Scientist: The target is a y4mF family transcriptional regulator from Nocardia.

Target sequence: MPVSRTVISGFDPAALAAAMDRAGFDVSALVRRSRVGKSTIQHWLGGTRRPQIHQLAKVAEALEVKLSDLIVVAPEARMLSYYRNIRGCTQVDIATAAGLPTSTVSTIERGELLSLTDAVVTKLAAALEISEAEFRDAYRRTQDRPPGTPA

Starting binder: MSAEEELRRAEREARRRARRILAVLERMEESADPEEREEIQAHRESLRDFERAFRRAESEEERQALVIAARFVLEFVREFIEELRRRRRRQ

Predicted structure:
């Protein structure tokens, strides 16, 4: 399955199941409340399909949980894409908020720039609503990720 | 019966049911066309990943989450098997 920028790294099917159980939702109820299709939700729960952020946001809203309840990543493994995903934003959304080209955001999220200007850090950290220190830490984690590890 | 004993029973039941379903899928795969085979293999892999998660679980909380998840996953695969049987009756 090809990797896509709209596909979420860190989505946890068991976290979704637990959130449904706590809310008292079966799949049918979640379909009705979120307007996300039954096949889609079942494939997410089965781990056979990763959600797109827009659809997962509808499900999180229906279950009255945060996206960070469904996207489970240990603090020391959080890369830049984590902070975007828990806000329910695409790369286009963050690029628009930061006043940067989408391709620049994509390149940064892959850890491919040797250095970042202070201005870029300020703009992106503000758009992601994290500190500049946490932004730089997340960028370093992205750059240092093992080969084959998706950003 | 304690909550811990109930959880362990639910886990054993979920894992037994998963094994029975894997056997059904394996038999159905033998007569599947290429597209059905791909679908069946995806569900088999999902159930094997699930079994590995149970084996790796280190806390009661992790096991409880897996038992809850098992309910939804086994229902999904059961519905898939029913759909395959329905398709085959029409042919």
């Amino acid at each position: 399955m090809p990797v896509s920028r709209t596909v979420i790294s860190g989505f946890d099917p068991a976290a979704l199941a637990a959130a449904m159980d706590r809310a008292g939702f079966d799949v049918s109820a979640l379909v009705r409340r979120s307007r996300v299709g039954k096949s889609t939700i079942q494939h997410w729960l089965g781990g056979t399909r990763r959600p797109q952020i827009h659809q997962l946001a509808k499900v999180a809203e229906a279950l009255e949980v945060k996206l960070s309840d469904l996207i489970v990543v240990a603090p020391e493994a959080r890369m830049l894409s984590y902070y975007r995903n828990i806000r329910g934003c695409t790369q286009v959304d963050i690029a628009t908020a930061a006043g940067l080209p989408t391709s620049t955001v994509s390149t940064i999220e892959r850890g491919e720039l040797l250095s970042l200007t202070d201005a870029v850090v300020t703009k992106l950290a503000a758009a992601l609503e994290i500190s500049e220190a946490e932004f730089r830490d997340a960028y370093r984690r992205t750059q240092d990720r093992p080969p084959g590890t998706p950003a | 019966m304690s909550a811990e004993e109930e959880l362990r029973r639910a886990e054993r039941e979920a894992r037994r049911r998963a094994r029975r379903i894997l056997a059904v899928l394996e038999r159905m795969e033998e007569s599947a066309d290429p597209e059905e085979r791909e679908e069946i293999q995806a569900h088999r892999e999902s159930l094997r990943d699930f079994e590995r998660a149970f084996r790796r679980a280190e806390s009661e909380e992790e096991r409880q989450a897996l038992v809850i998840a098992a309910r939804f996953v086994l229902e999904f695969v059961r519905e898939f098997i029913e759909e395959l049987r329905r398709r085959r009756r029409r042919q």

All structures and binding effects here are computed predictions, not experimental measurements.

What does F76M do to the binder?

Colleague: Predicted affinity decreases. Phe76, on binder helix 3, rests against the target's Gln42 and His43, while the methionine variant has no reliable placement. A flexible chain may substitute poorly for a flat ring.

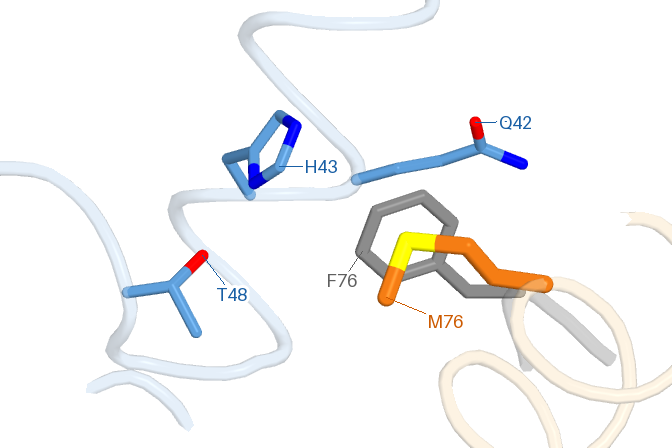
F76M, with the old side chain gray, the new one orange, and target Gln42, His43 and Thr48 blue. The close-ups each come from a single predicted structure, whose polar contacts are dashed; only those that persist from model to model count as bonds in the text.

Scientist: And S46E with F76L?

Colleague: This variant is predicted to bind more weakly. Ser46, on binder helix 2, hydrogen-bonds to the backbone of target Gly46, where glutamate may be too long. Leucine also removes the Phe76 ring. The complex is uncertain, and either substitution could be responsible.

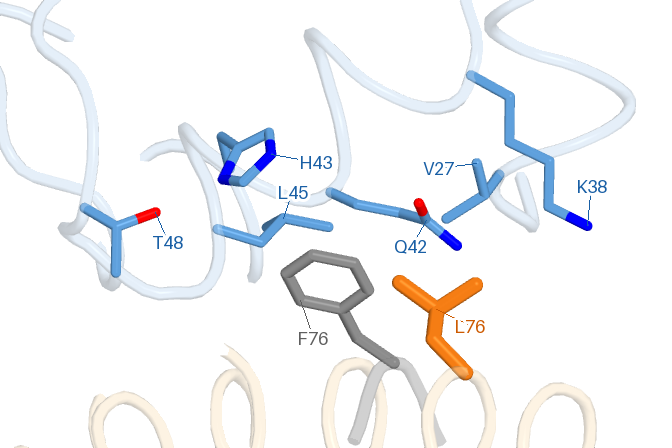
F76L beside target Gln42 and His43.

Scientist: What about pairing F76L with E79P?

Colleague: Predicted affinity falls, and no clear binding arrangement emerges. Besides the ring, the binder loses Glu79, which forms a salt bridge with target Lys38 and a hydrogen bond to Gln42. Proline could also distort helix 3.

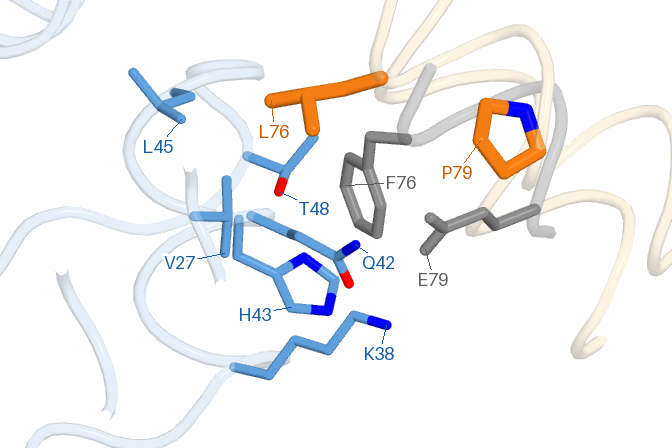
F76L and E79P near target Lys38, Gln42 and His43.

Scientist: Suppose the only substitution is E79V.

Colleague: Predicted affinity decreases, so the starting sequence remains the working design. The variant's placement is unresolved, but valine can make neither of glutamate's polar interactions, suggesting that they help anchor the binder.

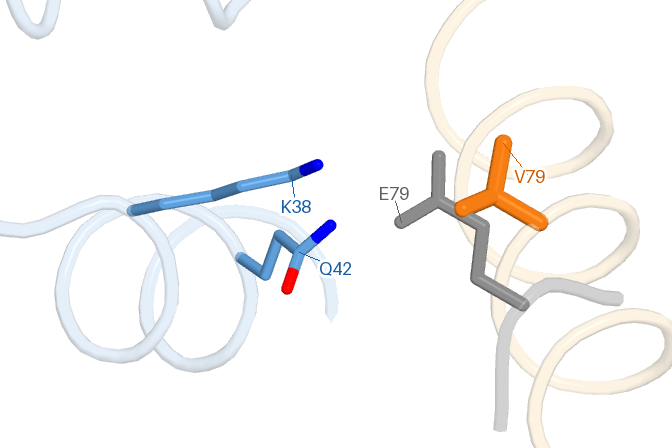
E79V with target Lys38 and Gln42.

Scientist: How do E38R and D49N fare on helix 2?

Colleague: Predicted affinity rises, making this the working design. Binder position 38 has no consistent target contact before or after. Asp49 had none either, but Asn49 hydrogen-bonds to the backbone of target Gly46 and Gly47. Its amide can donate hydrogen bonds, unlike a carboxylate, which may explain the gain, though neither substitution is tested alone. Nearby contacts shift too: binder Glu45 reaches target Thr48, while Phe72 loses target Leu45.

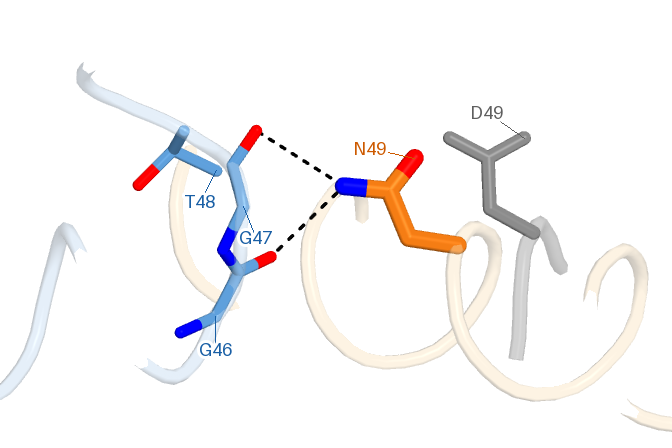
D49N beside target Gly46, Gly47 and Thr48.

Scientist: From there, what about N49M with F72Y?

Colleague: Predicted affinity falls sharply, leaving no dependable model of the complex. Methionine lacks the amide that bonds to the target's glycine loop. Tyrosine adds a hydroxyl to binder Phe72, which sits against the target's nonpolar Ala17 and Met20.

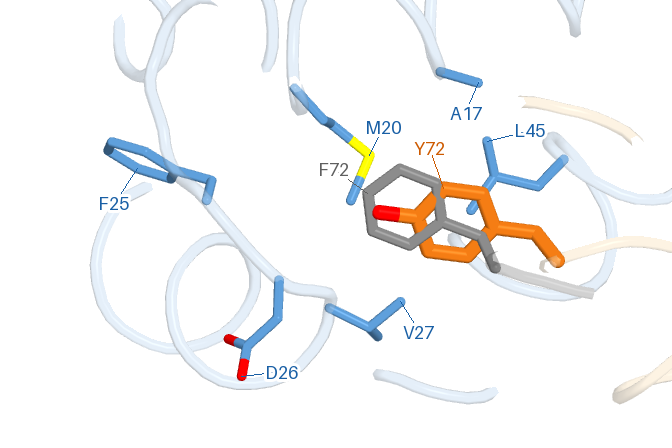
F72Y among target Ala17, Met20, Val27 and Leu45.

Scientist: And E45T plus F76H?

Colleague: The binder is predicted to bind much more weakly, with its position uncertain. Glu45 lay against target Thr48, and Phe76 against Gln42. Threonine is shorter and histidine more polar than what they replace, so either could weaken packing.

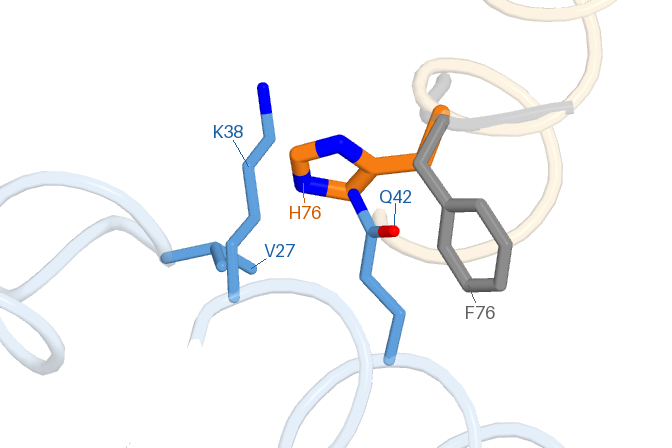
F76H near target Lys38 and Gln42, with the variant overlaid on the earlier design's pose.

Scientist: What does F72Y do alone?

Colleague: Predicted affinity decreases, though less than when N49M accompanies it. No convincing complex forms, so the hydroxyl may be hard to accommodate near target Ala17 and Met20 in this working design.

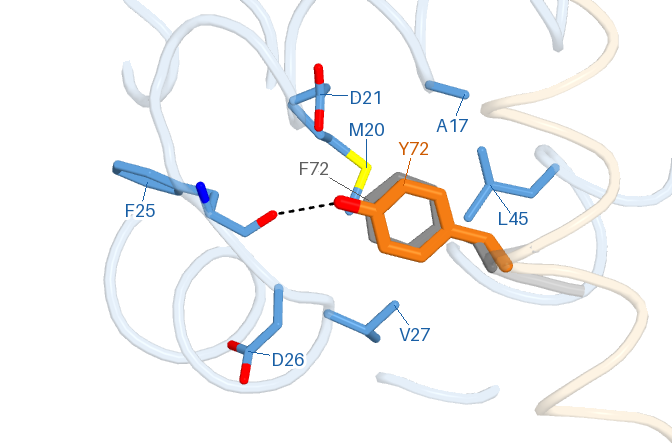
F72Y with target Ala17, Met20, Phe25 and Val27.

Scientist: How about S46A and N49T?

Colleague: The pair is predicted to bind more weakly. Binder Ala46 still touches target Gly46, as serine did, but Thr49 only grazes it, and both backbone hydrogen bonds disappear. That loss plausibly outweighs a new salt bridge between binder Arg71 and target Asp21.

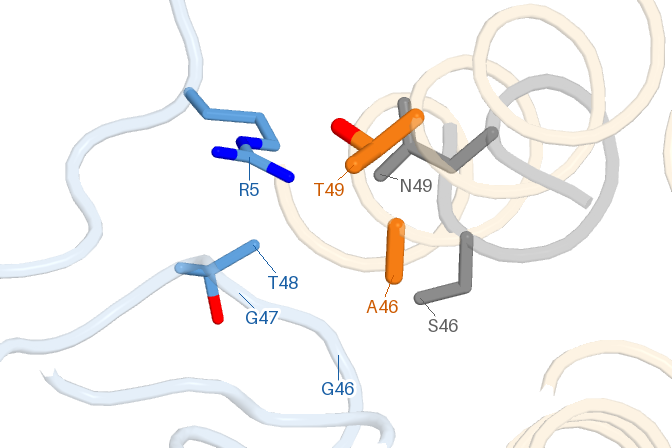
N49T and S46A beside target Gly46, Gly47 and Thr48.

Scientist: What happens with E45Q and A69L?

Colleague: Predicted affinity increases substantially, and both enter the working design. On binder helix 3, Ala69 touched only target Ala14, whereas Leu69 reaches Pro13, Ala14, Ala17 and Leu45. Phe72 also gains target Val27 and Leu45, and Arg71 pairs with Asp21. Gln45 loses the Thr48 contact, and Asn49 its bond to Gly46. Fuller hydrophobic packing is the likely explanation, although the substitutions are not separated.

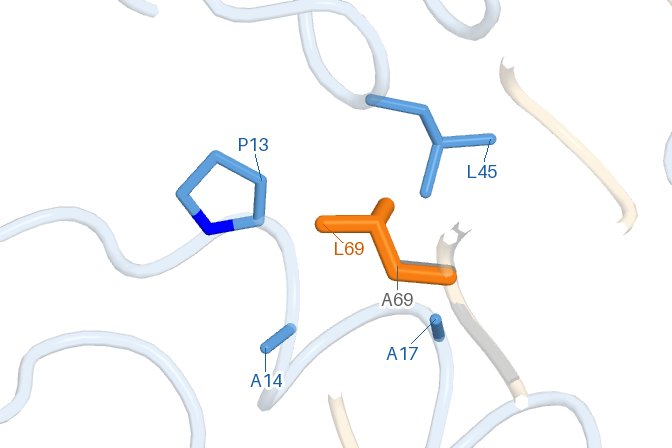
A69L among target Pro13, Ala14, Ala17 and Leu45.

Scientist: And F72Y in this background?

Colleague: Predicted affinity is essentially unchanged, and the working design keeps phenylalanine. Both rings contact target Ala17, Met20, Val27 and Leu45. Perhaps the better-packed interface now tolerates the hydroxyl, so a substitution's cost can depend on its neighbors.

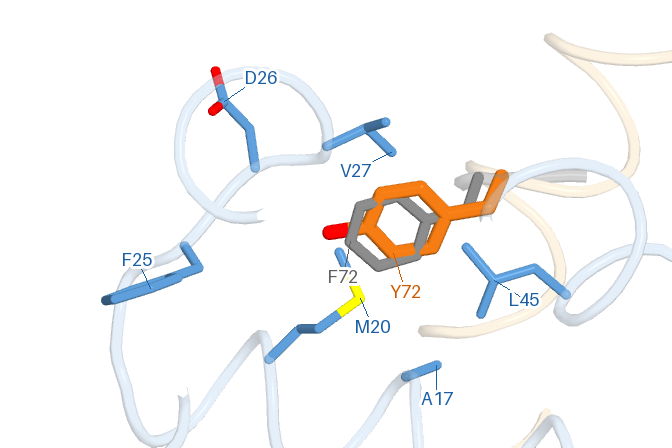
F72Y surrounded by target Ala17, Met20, Val27 and Leu45.

Scientist: What about I68H together with F76Y?

Colleague: Predicted affinity falls steeply. Binder Ile68 covers target Ala17, Ala18 and Asp21; histidine loses Ala18 but hydrogen-bonds to Asp21. Tyr76 bonds to the backbone of target Gln42 but loses the His43 contact that phenylalanine made. The added hydrogen bonds apparently do not repay the lost packing, perhaps because burying polar groups costs them their water.

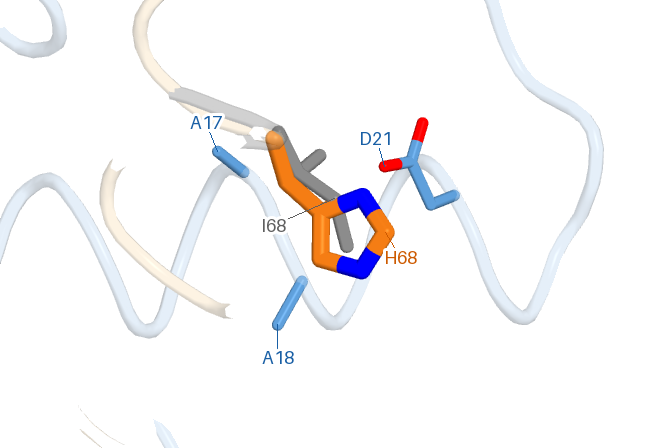
I68H beside target Ala17, Ala18 and Asp21.

Scientist: And L69V with F72D?

Colleague: This variant is predicted to bind far more weakly and has no trustworthy placement. Valine shortens the binder's reach toward target Pro13 and Leu45, while aspartate replaces the ring facing Met20 and Val27 with a charge. Both probably suit this hydrophobic patch poorly.

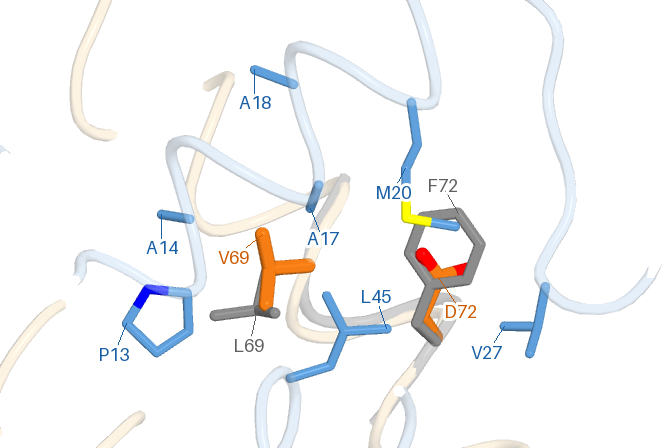
F72D and L69V near target Ala17, Met20 and Leu45, with the variant overlaid on the earlier design's pose.

Scientist: What does A42T do on helix 2?

Colleague: The binder is predicted to bind more tightly, so Thr42 joins the working design. Alanine only brushed target Thr48, while the larger threonine sits against it. Binder Gln45 now meets Thr48 too, Asn49 regains its Gly46 bond, and Leu66 reaches target Ala14. Filling a small gap may settle the wider interface.

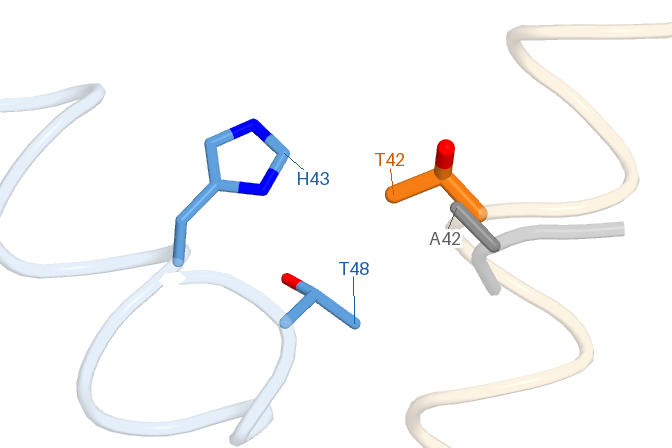
A42T with target His43 and Thr48.

Scientist: And Q45R with A65S?

Colleague: Predicted affinity holds about level, and neither is kept. Binder Ser65 touches target Ala14 just as alanine did. Arg45 loses glutamine's contact with target Thr48, and Asn49 its Gly46 bond; the contacts do not explain why this costs so little.

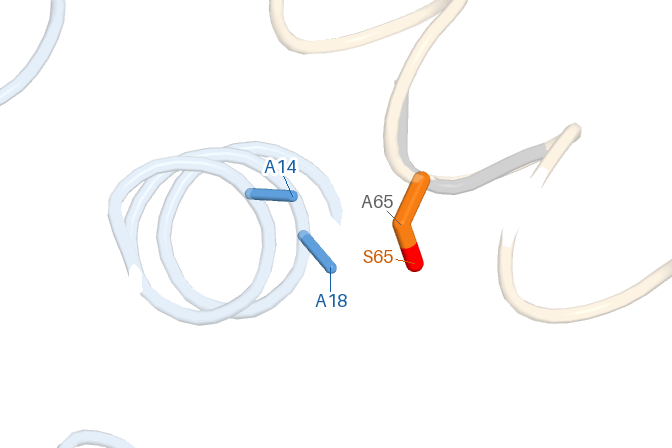
A65S beside target Ala14 and Ala18.

Scientist: Which design comes out best overall?

Colleague: The one carrying E38R, A42T, E45Q, D49N and A69L. It has a confidently modelled interface and is predicted to bind much more tightly than the starting binder.

Final sequence: MSAEEELRRAEREARRRARRILAVLERMEESADPEERREIQTHRQSLRNFERAFRRAESEEERQALVILARFVLEFVREFIEELRRRRRRQ

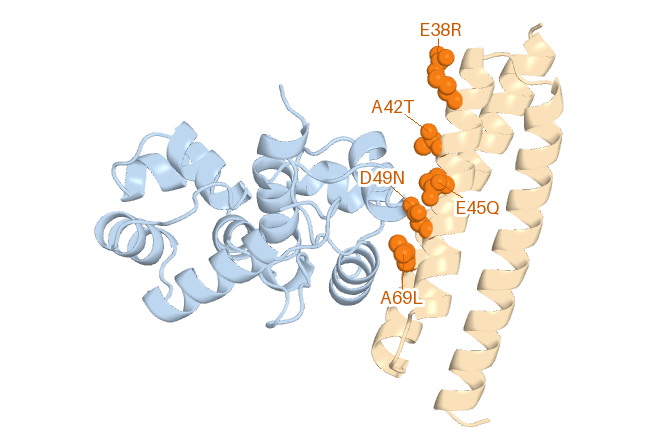
The final complex, with the target pale blue, the binder pale orange, and side chains that differ from the start as orange spheres.

Scientist: So what does this target want from a binder?

Colleague: The predictions favor a hydrophobic face on binder helix 3: Ile68, Leu69 and an aromatic ring at 72, covering the target's Pro13, Ala14, Ala17, Ala18, Met20, Val27 and Leu45. Phe76 belongs against target Gln42 and His43, as every variant replacing it has lower predicted affinity. At the edges, Glu79 pairs with target Lys38 and Arg71 with Asp21.

On binder helix 2, they favor Thr42 against target Thr48, a small residue at 46, and the Asn49 amide facing the glycine loop's backbone. Positions 45 and 65 appear more forgiving. They argue against putting charge in the hydrophobic patch, trading packing for hydrogen bonds at 68 and 76, or removing the polar groups at 49 and 79.